A helical minibinder against a Halopelagius output domain

A leucine projects from a helix of the target, a halobacterial output domain-containing protein from Halopelagius, and the third and fourth helices of our 92-residue minibinder meet around it. All structures and effects described here come from computation, with nothing measured by experiment.

The target sequence is MNSPNENSNYRPSVAVVEHVAEHLDSDPLALKPLSNAIDPDVLDTFAETGSVAPDSELRFSYLGCDVVVFGDGRVQLSQADDAGDSSDRDE

The starting binder is SRRKVLFIRANKAIGLLYKKFKEEEEKYSEKAAKRIKELIKELQEAAEEMDARRLRRTMIRLINMFEPPFSEKIEERVEAIAELIKELEELQ

Structure prediction before any mutation:
């Protein structure tokens, strides 16, 4: 499911945690906090309806996953990290 | 039932989280303290309504707040609630 639903409780920041937890086969409540990687309010504000173009991208790394949040609120794990992405040493 | 018992324990643990937060409230900015109180209220409501999905999602929001870092005492309360949520989800 890639389109944002019209669920009034939808938050991209929560969706990011849930997607990464699923990818890592982990409990979303046991992950290191998303706030260590990016301000969750920045994610949620970026993806507010009308804030930016729907295909605008906000990219960041979280727990070894390359995360993409789109302006319409979709969340994808870019280049699905199956084998420990070597993105360490980002400048 | 086991599920109902877990929600009763969650509500009690959330109350203790609130108590520990109130002991340290001055360590937080007014904005952060207001947000933490709103999230704790949401946790209480979710537990009283026996809404495990809302409880989990609200905990995700609390755990992932940008600032401030929680003290060890508050983190212990958060972890206790997270464990209860895990037990609730294992019943499904």
């Amino acid at each position: 499911m890639n389109s944002p639903n019209e669920n009034s409780n939808y938050r991209p920041s929560v969706a990011v945690v849930e997607h990464v937890a699923e990818h890592l086969d982990s409990d979303p409540l046991a992950l290191k906090p998303l706030s260590n990687a990016i301000d969750p309010d920045v994610l949620d504000t970026f993806a507010e309806t009308g804030s930016v173009a729907p295909d605008s991208e906000l990219r960041f790394s979280y727990l070894g996953c390359d995360v993409v949040v789109f302006g319409d609120g979709r969340v994808q794990l870019s280049q699905a990290d199956d084998a420990g992405d070597s993105s360490d040493r980002d400048e | 039932s086991r599920r109902k018992v877990l929600f009763i324990r969650a509500n009690k643990a959330i109350g203790l989280l609130y108590k520990k937060f109130k002991e340290e409230e001055e360590k937080y900015s007014e904005k952060a303290a207001k947000r933490i109180k709103e999230l704790i209220k949401e946790l209480q409501e979710a537990a009283e309504e026996m809404d495990a999905r809302r409880l989990r999602r609200t905990m995700i929001r609390l755990i992932n707040m940008f600032e401030p870092p929680f003290s060890e005492k508050i983190e212990e309360r958060v972890e206790a609630i997270a464990e209860l949520i895990k037990e609730l989800e294992e019943l499904q």

That leucine is target L29, contacted by binder I63 on helix 3 and A82 and I85 on helix 4. Nearby, binder I60 lies against target V14, V17, E18 and P28, while binder R56 and R57 form salt bridges to E18. Binder N64 rests on target P33 and L34 and hydrogen-bonds to the L34 backbone. The following loop reaches target S35 and D39, and binder R35 on helix 2 pairs with target D41. Every round makes substitutions in the best binder so far, which I call the reference.

In round 1, F66Y is predicted to keep affinity at the level of the reference. Tyrosine at this loop position lies against target S35 and D39 just as phenylalanine does. The added hydroxyl apparently finds nothing useful to do, and F66 stays.

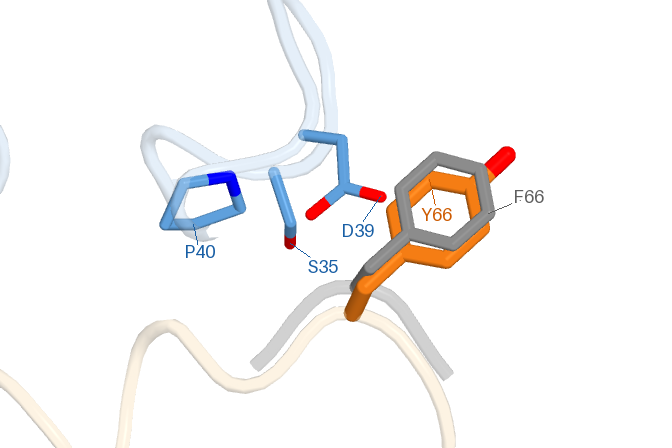
F66Y beside target S35, D39 and P40, with the old side chain gray, the new one orange and target residues blue. Each close-up shows one of several predicted models, with close polar atoms joined by dashes; some don't hold up in repeat predictions, and the text doesn't count them.

Round 2 combines R35S, R57Q and I60N, making a far poorer predicted binder than the reference. The variant cannot be placed reliably on the target. It gives up the charges that pair with target D41 and E18 and puts a polar amide where isoleucine covers a largely nonpolar patch. Any of these could be responsible.

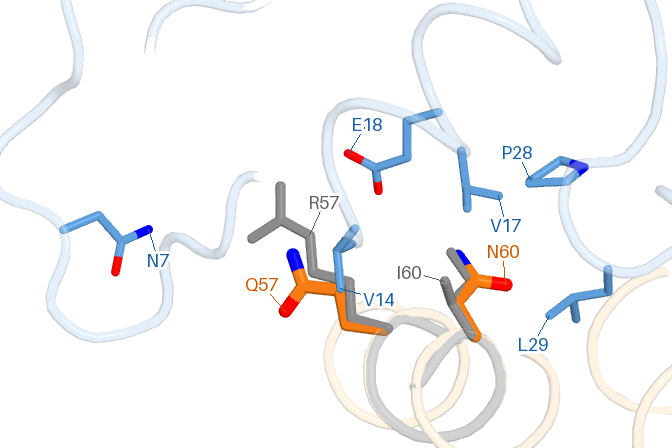
I60N and R57Q, laid onto the earlier pose, with target N7, V14, V17, E18, P28 and L29.

With E89M in round 3, modelled engagement of the target intensifies greatly, and this variant becomes the reference. Neither side chain at this helix 4 position holds a lasting contact with the target, although binder R56 now packs against target P28. Removing a negative charge may help against an acidic target, but the contacts alone do not explain so large a gain.

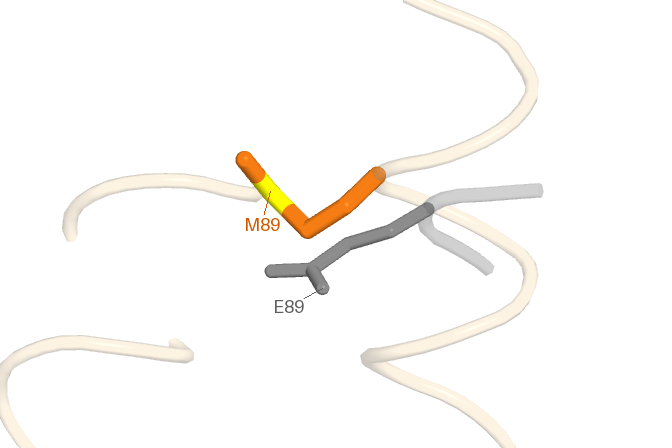
E89M, with no target residue close enough to draw.

The binder bearing M65I in round 4 is predicted to perform like the reference and is set aside. In the current reference this loop methionine only grazes target S35. Isoleucine makes no persistent contact, while binder F66 picks up S35, so little seems to depend on the methionine side chain.

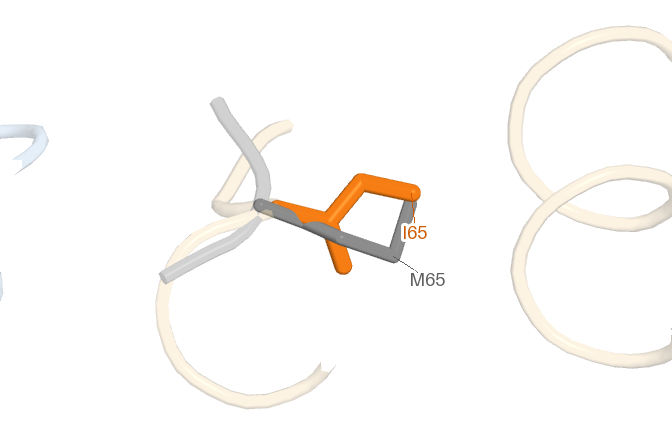
M65I, with no target residue within drawing range.

In round 5, K86M lowers computed affinity and is not kept. The helix 4 lysine just brushes target D27, whereas methionine packs against it, and binder N64 and F66 gain contacts with target P33 and S35, respectively. The extra contact does not pay, perhaps because an aspartate is better suited by a nearby positive charge and water than by a nonpolar cover.

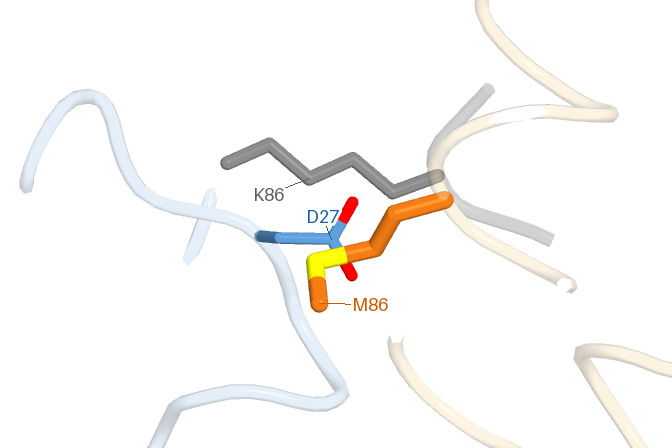
K86M beside target D27.

Round 6 tries R61D, which makes a poorer predicted binder than the reference. On paper this is surprising, since the helix 3 arginine sits close to the like charge of target R11, and aspartate does form a salt bridge there. But the arginine's packing against target R11 and V14 disappears, as does the contact of binder F66 with target D39. I infer that the lost packing outweighs the new ion pair. R61 stays.

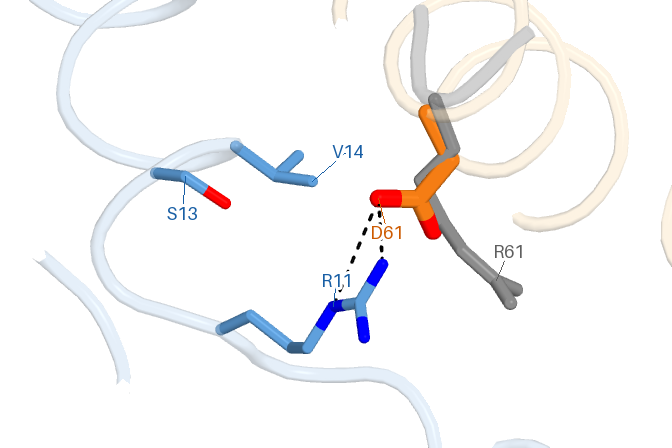
R61D with target R11, S13 and V14.

With I60Y in round 7, predicted engagement wanes sharply, and no dependable binding mode emerges. Isoleucine fits against target V14, V17, E18 and P28, and a long, rigid phenol is probably too bulky for that space beneath helix 3.

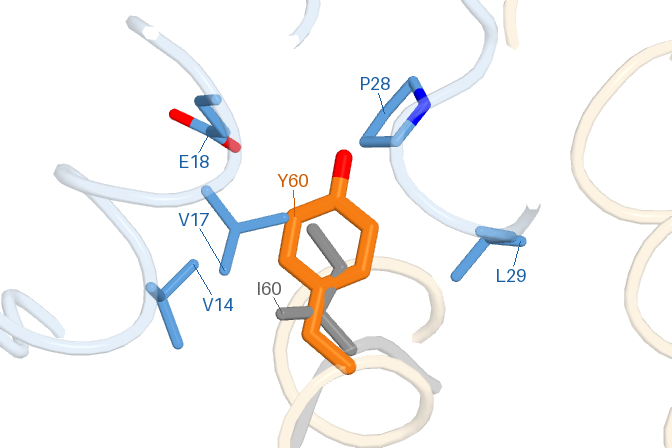
I60Y with target V14, V17, E18, P28 and L29.

In round 8, the binder bearing R56I, M65E and A82L is predicted to fall far short of the reference, and its position on the target is uncertain. Isoleucine cannot replace the salt bridge from binder R56 to target E18, leucine may crowd target L29 where alanine fits, and glutamate adds negative charge near an acidic surface. Their effects cannot be separated.

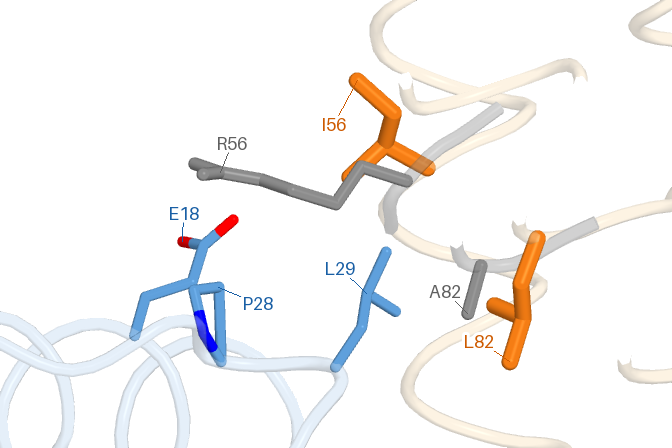
R56I and A82L with target E18, P28 and L29.

Round 9 brings R56T, I63V and A82P, which together lower predicted affinity far below the reference. Threonine loses the arginine's hold on target E18 and P28 and only skims L29. Valine contacts target P33 instead of L29, which binder I60 now reaches, and binder F66 leaves target D39. Proline still touches L29 but may distort helix 4, since it lacks the backbone NH used in helical hydrogen bonds.

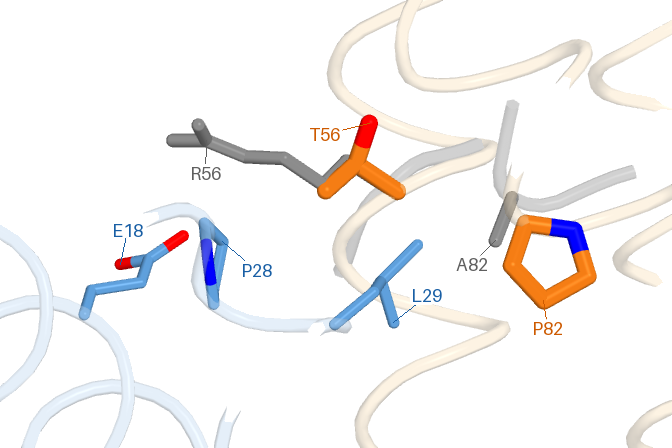
R56T and A82P with target E18, P28 and L29.

In round 10, R35K, I63A and I85M make a much poorer predicted binder, with no well-defined placement. Lysine keeps the charge that pairs with target D41 but alters its geometry, and both replaced isoleucines contact target L29 in the reference. Loosened packing around that leucine is a plausible cause, though no substitution is tested alone.

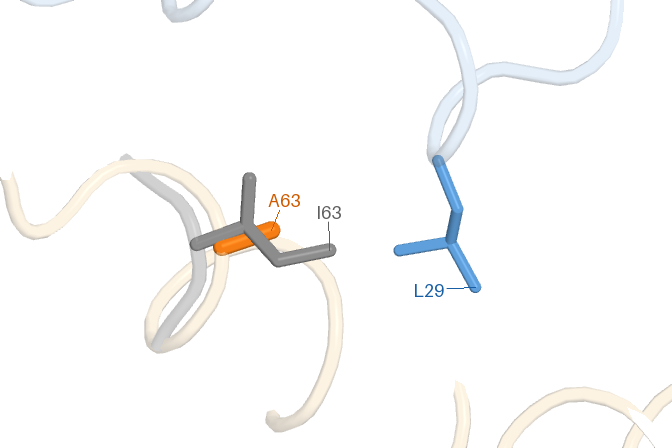
I63A beside target L29.

With I60E in round 11, computed engagement falls steeply, and the binder finds no convincing pose. A carboxylate replacing isoleucine would have to shed water against target V14, V17 and P28 while sitting beside the like charge of E18, and both are probably costly.

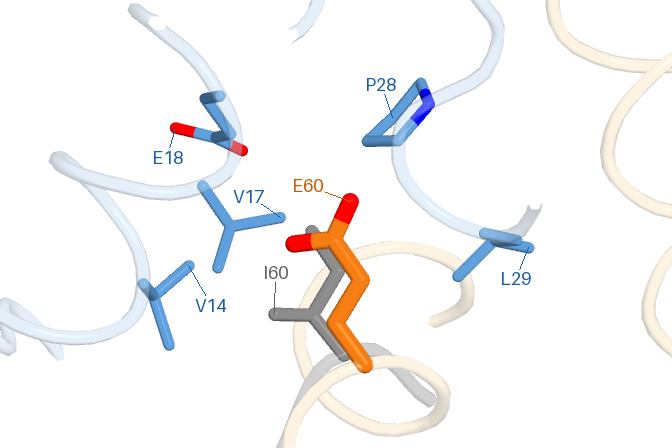
I60E, laid onto the earlier pose, with target V14, V17, E18, P28 and L29.

The binder bearing I60W in round 12 is predicted to underperform the reference by a wide margin, again without a trustworthy pose. Hydrophobicity alone appears insufficient here, most likely because the broad indole cannot fit the patch that isoleucine covers.

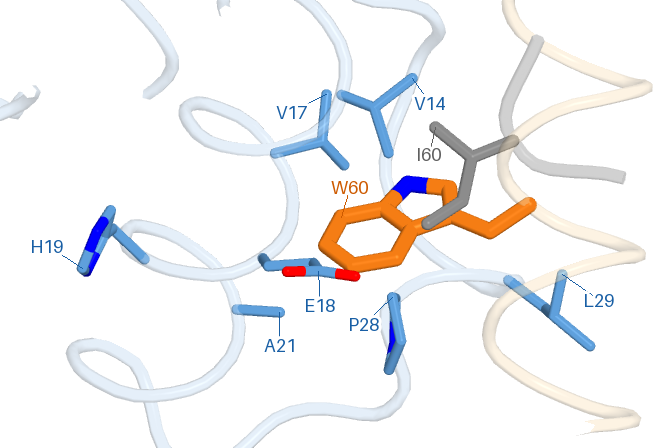
I60W with target V14, V17, E18, H19, A21, P28 and L29.

In round 13, F66K raises predicted affinity above the reference. Phenylalanine simply leans on target D39, while lysine preserves that packing and adds a salt bridge. Its methylenes seem to stand in for the ring while its amine complements the acid, as neither phenylalanine nor tyrosine can. F66K is carried forward alongside E89M.

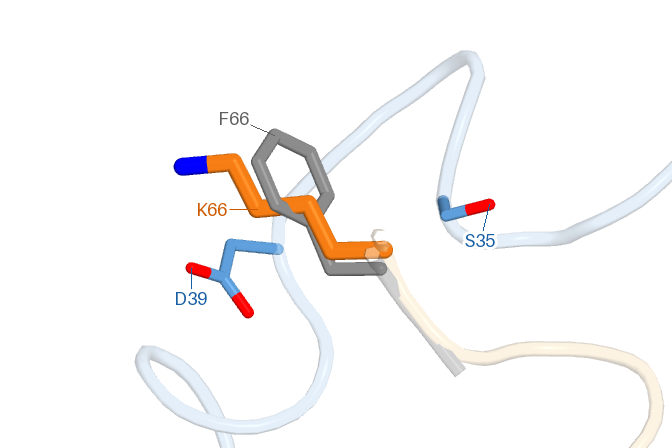
F66K with target S35 and D39.

Round 14 tests E79K, giving a binder predicted to be equivalent to the new reference. Neither residue at this helix 4 position engages the target consistently. Extra positive charge is thus not automatically useful, and E79 stays.

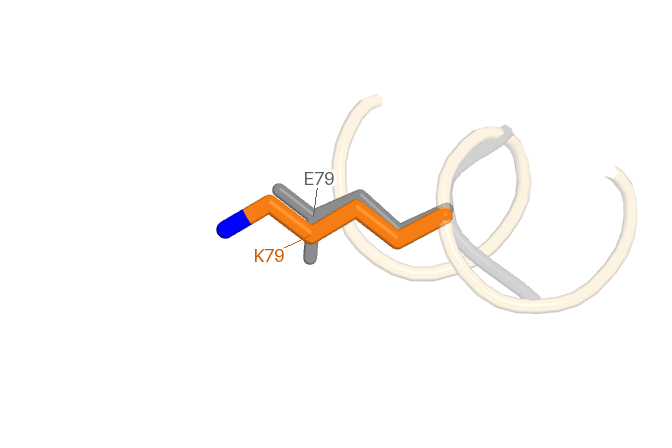
E79K, with no target residue near enough to show.

With R61F, I63W and K86A in round 15, modelled engagement weakens greatly. Phenylalanine keeps the packing against target R11 and V14, and alanine, like lysine, hardly reaches target D27. Tryptophan trades contact with target L29 for a hydrogen bond to the backbone of target L31. Binder R56 and I85 also lose L29, although I60 gains it. I suspect the disruption around this leucine, but cannot assign the loss to one substitution.

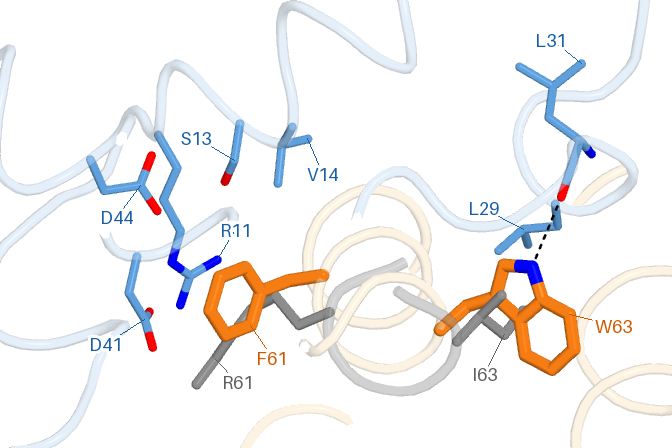
R61F and I63W with target R11, S13, V14, L29, L31, D41 and D44.

In round 16, the binder bearing R35D, M59R and K66R is predicted to do far worse than the reference, and its placement is unresolved. Aspartate would face target D41 with a like charge, and arginine replaces a helix 3 methionine that lies against target L29. K66R preserves the charge near target D39 and looks the mildest change, though its own effect is unknown.

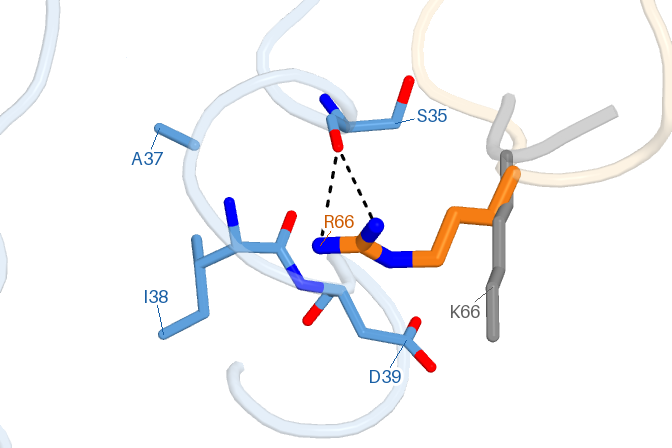
K66R with target S35, A37, I38 and D39.

Round 17 combines R35V, R57K and I60L, which lower expected affinity and leave the reference in place. Valine loses the salt bridge to target D41. Lysine keeps the contact with target V14 and pairs with E18, which binder R57 does not do in this reference. Leucine touches target P28 and L29 but gives up V14, V17 and E18, suggesting that even an isomer of isoleucine fits differently. Either loss could outweigh the added bridge.

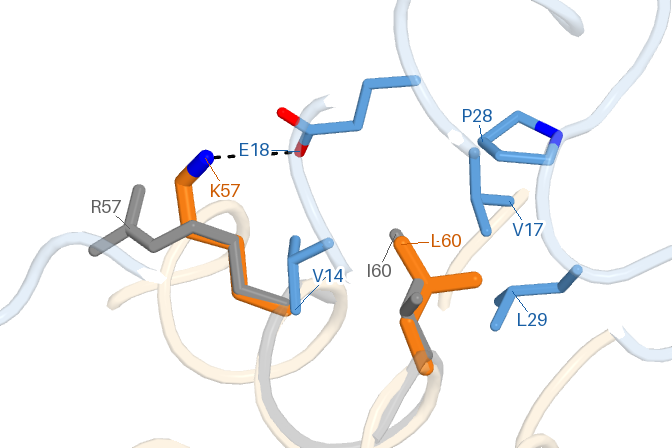
I60L and R57K with target V14, V17, E18, P28 and L29.

In round 18, V5E, E75K and V78A make a better predicted binder than the reference, and all are kept. Position 5 is on helix 1 and the others are on helix 4, and none has a sustained target contact before or after. The contacts do not explain the gain, which may come indirectly through the binder's own fold.

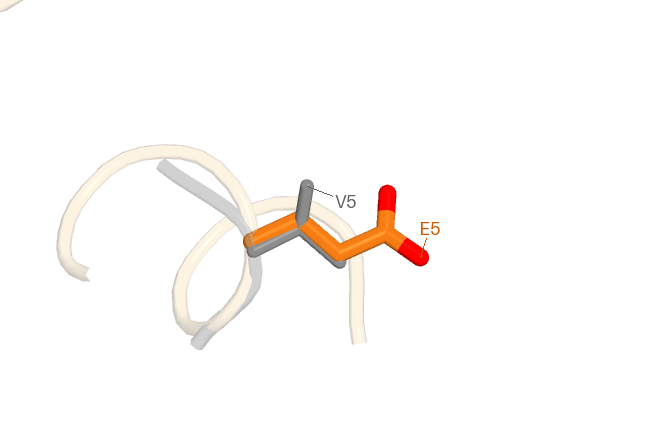
V5E, with no target residue close enough to draw.

This variant is the best of the run. It carries V5E, F66K, E75K, V78A and E89M, has a confidently modelled interface, and is predicted to bind far better than the starting design.

Its sequence is SRRKELFIRANKAIGLLYKKFKEEEEKYSEKAAKRIKELIKELQEAAEEMDARRLRRTMIRLINMKEPPFSEKIKERAEAIAELIKELMELQ

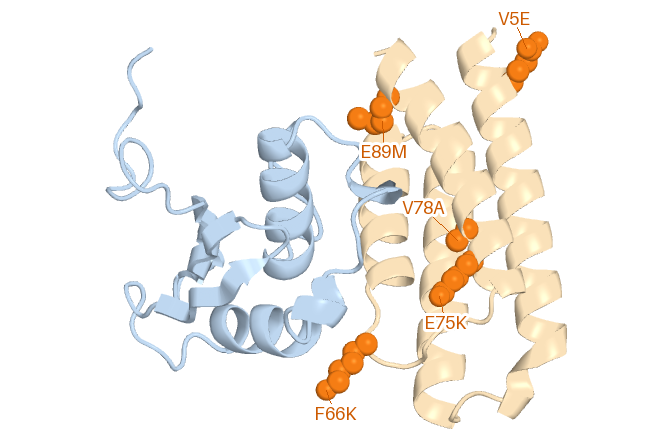
The final complex, with the target pale blue, the binder pale orange and side chains that differ from the start as orange spheres.

For this target, the predictions favor a closely fitted nonpolar center. Binder position 60 does best as isoleucine against target V14, V17 and P28, while binder M59, I63, a small A82 and I85 surround target L29. The evidence for that second group comes only from combined substitutions. Binder N64 keeps its hydrogen bond to the target L34 backbone, though it is never varied.

Around this center, the predictions favor long basic side chains facing the target's acids: binder R35 with target D41, R56 and R57 with E18, and K66 with D39. They also prefer arginine to aspartate at binder position 61, despite target R11, and lysine to methionine at 86. Away from direct contact, they favor M89 and the combination of E5, K75 and A78. The changes to avoid are aromatic or acidic residues at position 60 and, less certainly, those that disturb the packing around target L29 or remove the surrounding salt bridges.